# Shaping an antibody to the basic face of ribosomal protein bS16

The antibody Fv covered a surface of small ribosomal subunit protein bS16 where strands bearing aromatic side chains met loops rich in arginine. Nothing was measured in a laboratory: all structures and binding effects here were computed.

Target sequence: MVKLRLKRFGRRNRSHYRITAVDGRRPRDSRVLEELGWYDPRAKTADQQVSLNRERIEHWLSVGAQPSDTLRNLLVRHGIVVRNK

Starting antibody: VH: QITLKESGPTLVKPTQTLTLTCTFSGFSDSNSYIIDSWIRQPPGKALEWLASIYLNDDKDYNPSLKSRLTVTKDTSKNQVVLTMTNMDPVDTATYYCARDKFSSFAYWGQGTLVTVSS VL: DIQMTQSPSSLSTSVGDRVTITCRASQDIDDDLAWYQQKPGKAPKLLIYDASNLQSGVASRFSGSGSGTDFTFTISSLQPEDVATYFCQQSDDDPETFGQGTKLEIK

Residues are numbered sequentially along each chain, without an antibody numbering scheme. Those labelled heavy or light belong to the antibody. Each mutant was built from and compared with the incumbent, the best design up to that point.

## The light-chain loops

Light D31I with light D92N ranked about level with the starting design. In CDR-L1, light D31 had formed a salt bridge with target K7, while light D92 in CDR-L3 had paired with target R8 and R12. Their neutral replacements only grazed K7 and R8, suggesting that these charge pairs contributed little net benefit, as is common where water competes for them.

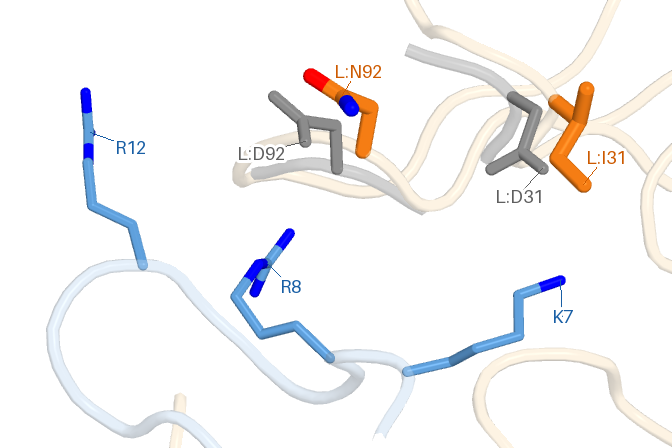
Light D31I and D92N are shown near target K7, R8 and R12, with old side chains gray, new ones orange and target residues blue. Throughout, dashed lines are the polar contacts of just the one model drawn; a bond that most other predictions lack is treated as absent in the text.

Light S52Q left predicted binding essentially unchanged. The CDR-L2 serine had hydrogen-bonded to the backbone of target D29, whereas the longer glutamine brushed loosely along target D29, S30 and R31.

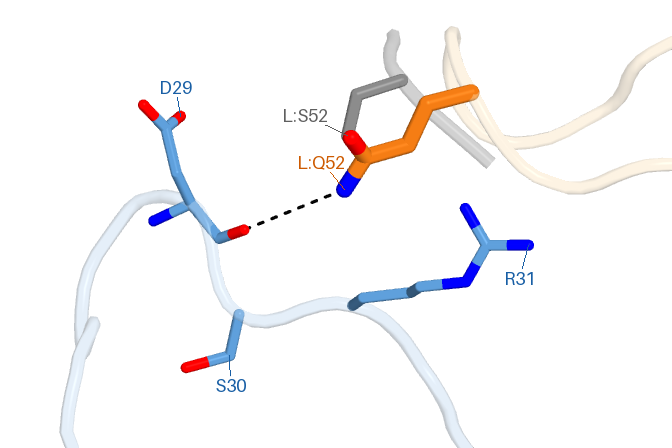
Light S52Q is shown beside target D29, S30 and R31.

## The aromatic strands and their surroundings

Heavy I35V with heavy S103G came out even in the prediction. Shortening the CDR-H1 isoleucine removed its packing against target F9, while the CDR-H3 glycine, like the serine before it, only skimmed that ring. The isoleucine's contact appeared dispensable here.

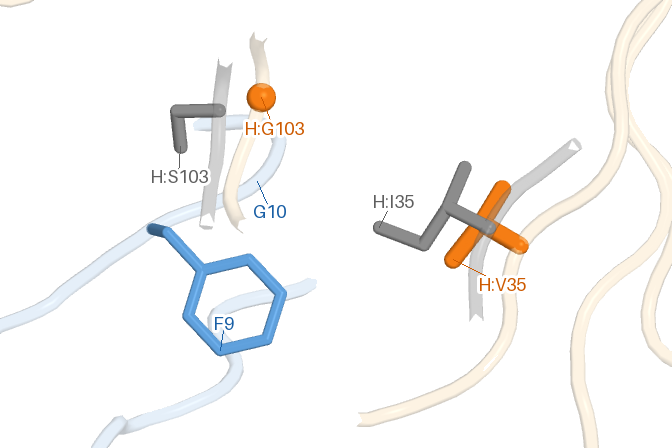
Heavy I35V and S103G are shown with target F9 and G10.

Heavy F102W with light N53F ranked no better or worse. The larger CDR-H3 ring lay against the same target residues, F9, R18 and E35. In CDR-L2, phenylalanine rested on target V32, replacing asparagine's hydrogen bond to that residue's backbone and its contact with target R31.

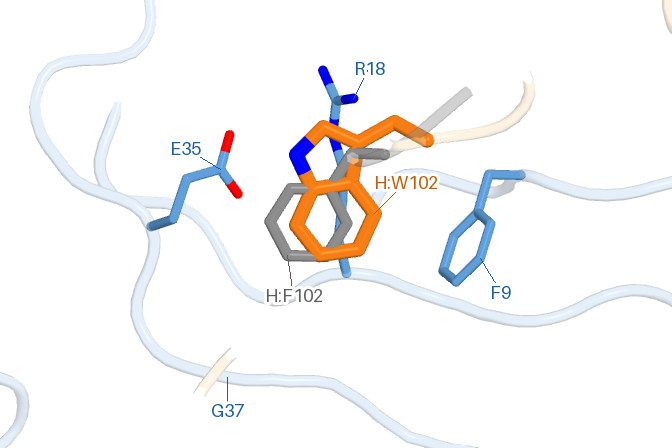
Heavy F102W is shown among target F9, R18, E35 and G37.

The model found heavy N31S with heavy S103G about as likely to bind as the incumbent. Heavy N31 in CDR-H1 had leaned on target N53, and serine kept only glancing contacts there and along target E35 to W38. The glycine again skimmed target F9.

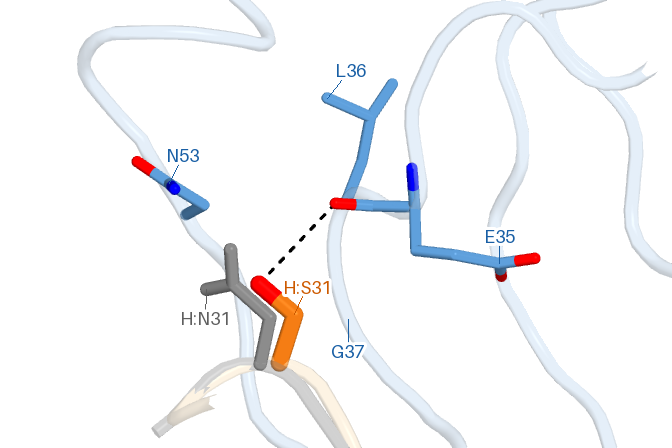
Heavy N31S is shown near target E35, L36, G37 and N53.

Heavy D60I, also paired with heavy S103G, made no clear difference to the ranking. Isoleucine preserved CDR-H2 packing against target R11 but gave up the salt bridges to R11 and R14, and the glycine remained peripheral. New contacts elsewhere, including a hydrogen bond from heavy Y33 to target D40, may have compensated.

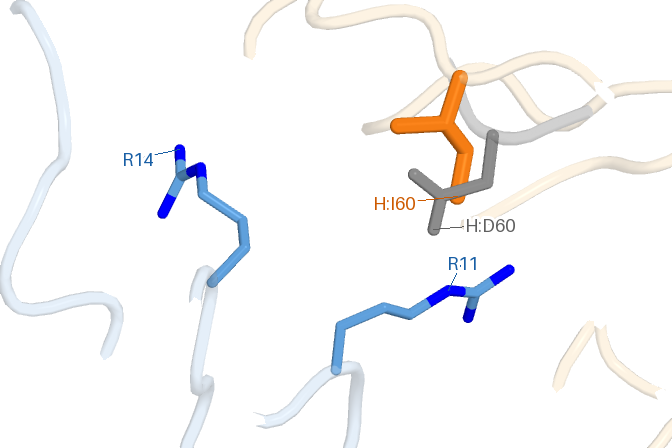
Heavy D60I is shown with target R11 and R14.

Heavy L55M was predicted to bind about as tightly as the incumbent. Both leucine and methionine lay against target W38, so this CDR-H2 position seemed to accept either hydrophobic shape.

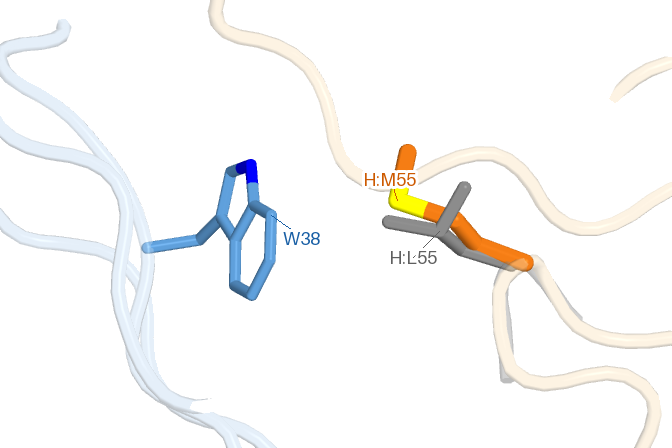
Heavy L55M is shown beside target W38.

## The arginine-rich loops and the rim

Light D94T had a neutral effect in the prediction. The CDR-L3 aspartate had pressed against target R11 and formed a salt bridge with it, while threonine scarcely reached it. Another charge pair thus looked expendable.

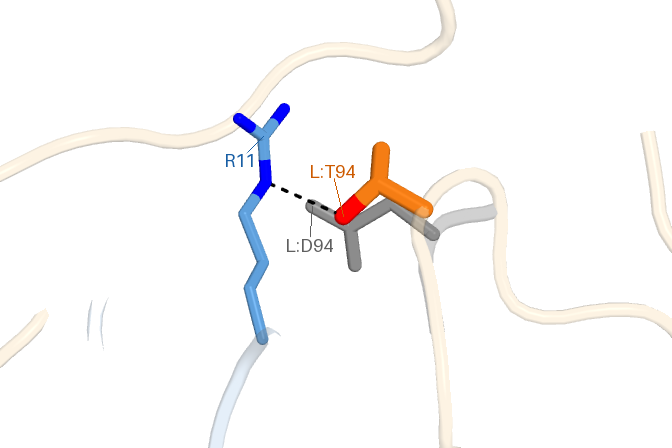
Light D94T is shown next to target R11.

Heavy N56H ranked alongside the starting design, which was still the incumbent. This CDR-H2 position exchanged a hydrogen bond to target D40 for packing against target Q48 and a hydrogen bond to its backbone, apparently an even trade.

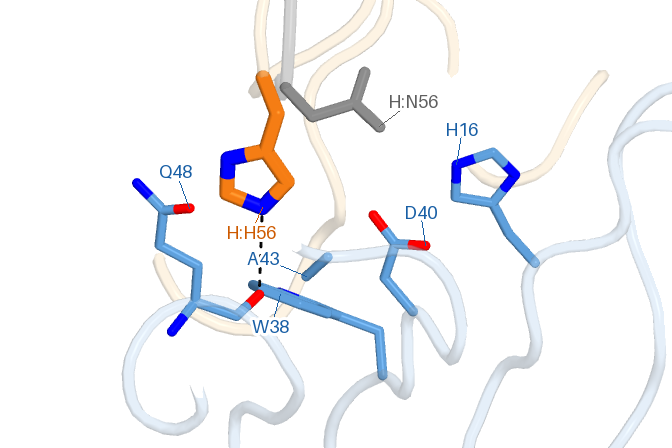
Heavy N56H is shown with target H16, W38, D40 and Q48.

Light E96Y was predicted to bind more tightly and became the incumbent. The CDR-L3 glutamate had made no stable target contact, and tyrosine only brushed target G10 and R11, so direct contacts explained little.

Nearby, however, light D32 gained a salt bridge to target K7, the backbone of light D92 hydrogen-bonded to target R8, and light D93 bonded to the backbone of target R12. The heavy chain lost some contacts with target R14 and F9. Replacing a charge with an aromatic ring may have seated the light-chain loops more favorably.

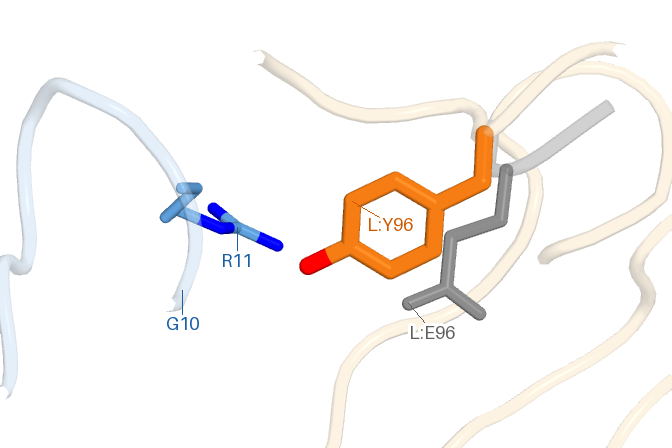
Light E96Y is shown near target G10 and R11.

Light S52Q with light D94T came out ahead of that new incumbent, and both changes were carried forward. Glutamine spread its faint contacts across target R28 to R31, and threonine maintained packing against target R11. Elsewhere, heavy F102 regained target F9, heavy S103 hydrogen-bonded to the backbone of target G10, and light D50 settled against target K7.

Each change had been neutral alone in the starting design. The gain might therefore have depended on their pairing, on light Y96, or on both. A neutral change can be worth retesting once its surroundings differ.

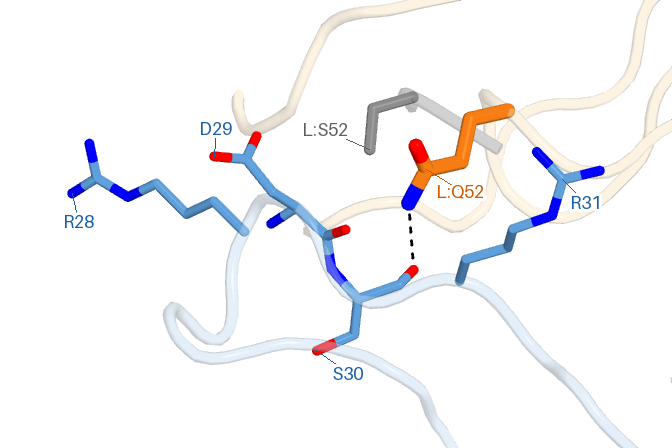
Light S52Q is shown along target R28, D29, S30 and R31.

## The heavy-chain loops around target H16 and W38

Heavy Y54F with light D50G ranked about the same as the incumbent and was not kept. Without its hydroxyl, the CDR-H2 ring still met target H16 and also reached F9 and G10. Glycine abandoned the CDR-L2 contacts with target K7 and R18, but heavy D100 took over the salt bridge to R18, possibly covering the loss.

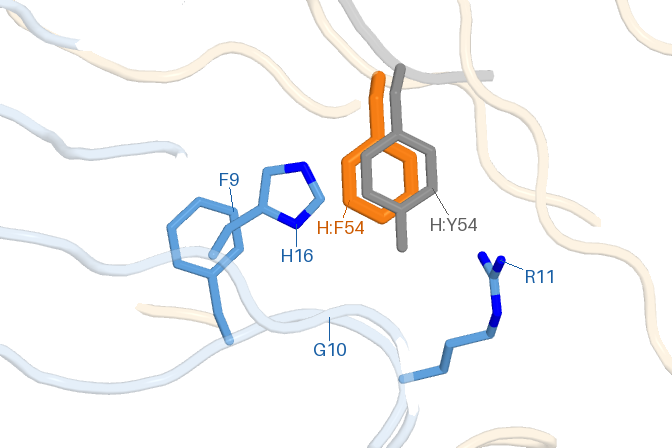
Heavy Y54F is shown with target F9, G10, R11 and H16.

Heavy Y33F with light D50E was predicted to bind more weakly. Heavy Y33 in CDR-H1 had nestled against target F9, H16 and W38, whereas phenylalanine made only a backbone hydrogen bond to target R18. The longer light-chain acid paired with target R5 instead of R18, and heavy F102 lost its hold on target F9 and R18. These conservative changes seemed to shift the interface, though neither could be blamed alone.

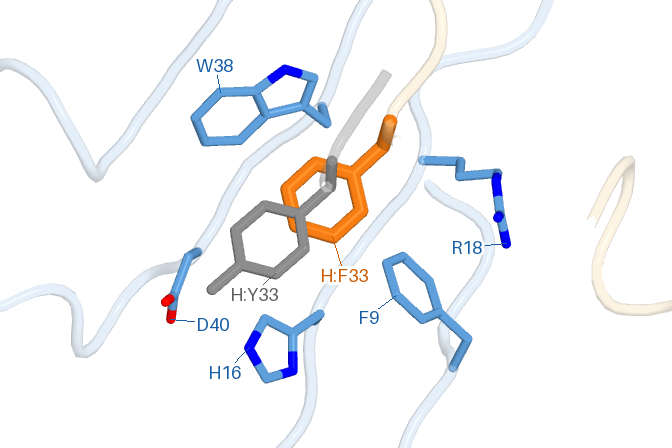
Heavy Y33F is shown among target F9, H16, R18, W38 and D40.

Heavy N31V with heavy N56S ranked better, making this mutant the incumbent. Valine packed against target E35, where asparagine had merely grazed target G37, W38 and N53. The serine remained in loose contact with target D40 and Q48. Nonpolar contact with the glutamate's carbon stem was a plausible source of the gain, but the two changes were not separated.

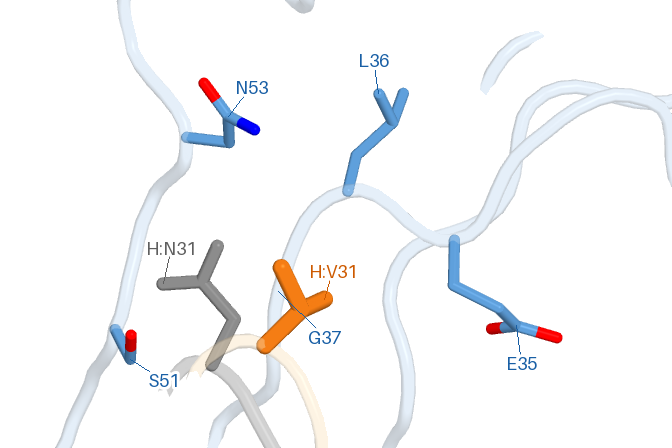
Heavy N31V is shown near target E35, L36, G37, S51 and N53.

Heavy Y54R with heavy L55I fell far behind in the prediction. Arginine still lay against target H16, but isoleucine lost leucine's packing on target W38 and its backbone hydrogen bond to target Q48. Added positive charge near a basic loop, a poorly fitting β-branched side chain, or both could have been responsible.

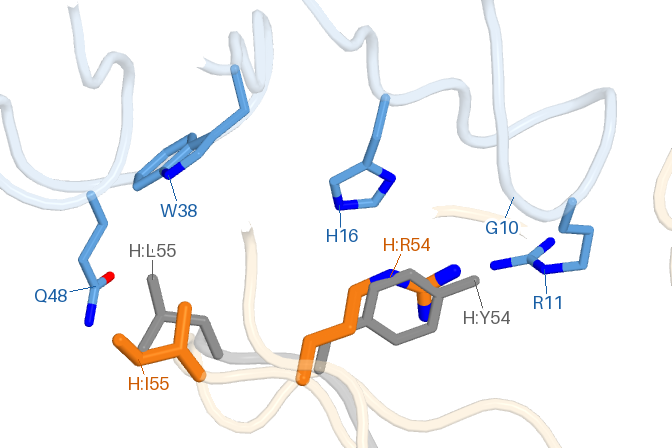
Heavy Y54R and L55I are shown with target G10, R11, H16, W38 and Q48.

Heavy Y33N with heavy Y54R was predicted to destabilize the complex severely. Asparagine offered a hydrogen bond to target W38 in place of tyrosine's broad aromatic packing. Arginine hydrogen-bonded to target H16 and the backbone of target R14, but brought its positive charge close to that of R14. Heavy V31 also lost target E35. The new polar contacts apparently could not make up for lost packing and likely repulsion.

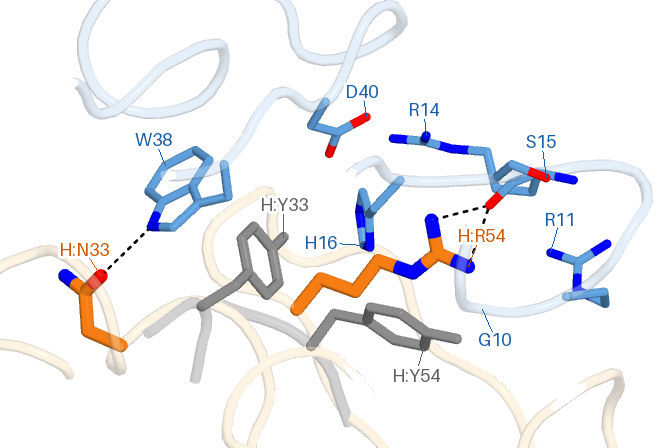
Heavy Y33N and Y54R are shown near target R11, R14, H16, W38 and D40.

## The whole interface

The best design carried heavy N31V and N56S together with light S52Q, D94T and E96Y. It ranked far better than the start, and its interface was predicted with confidence.

Final antibody: VH: QITLKESGPTLVKPTQTLTLTCTFSGFSDSVSYIIDSWIRQPPGKALEWLASIYLSDDKDYNPSLKSRLTVTKDTSKNQVVLTMTNMDPVDTATYYCARDKFSSFAYWGQGTLVTVSS VL: DIQMTQSPSSLSTSVGDRVTITCRASQDIDDDLAWYQQKPGKAPKLLIYDAQNLQSGVASRFSGSGSGTDFTFTISSLQPEDVATYFCQQSDDTPYTFGQGTKLEIK

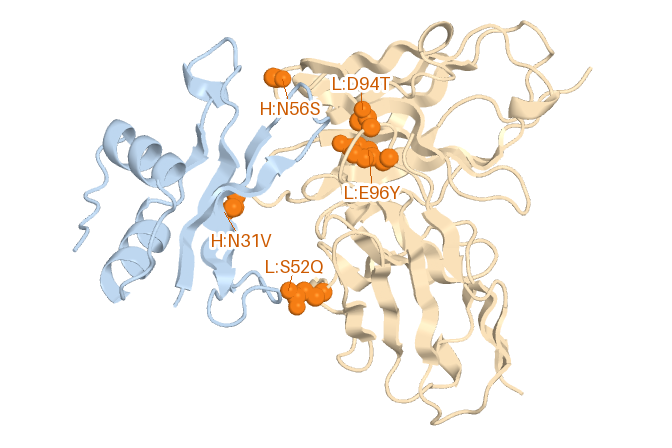
The final complex is shown with the target pale blue, the antibody pale orange and side chains that differ from the start as orange spheres.

The predictions favored aromatic and hydrophobic side chains over the target's strands. Heavy Y33 spanned target F9, H16 and W38, and heavy F102 covered target F9, R18 and E35. A ring at heavy 54 suited target H16, as leucine or methionine at heavy 55 suited target W38. Around this core, acidic residues faced the target's basic side chains, although several salt bridges could be given up without a clear cost.

The model also preferred tyrosine at light 96, glutamine at light 52 together with threonine at light 94, and valine at heavy 31 together with serine at heavy 56. It argued against replacing heavy Y33 or putting arginine at heavy 54. Every mutant that did so ranked worse, though each carried a second change that may have shared the blame.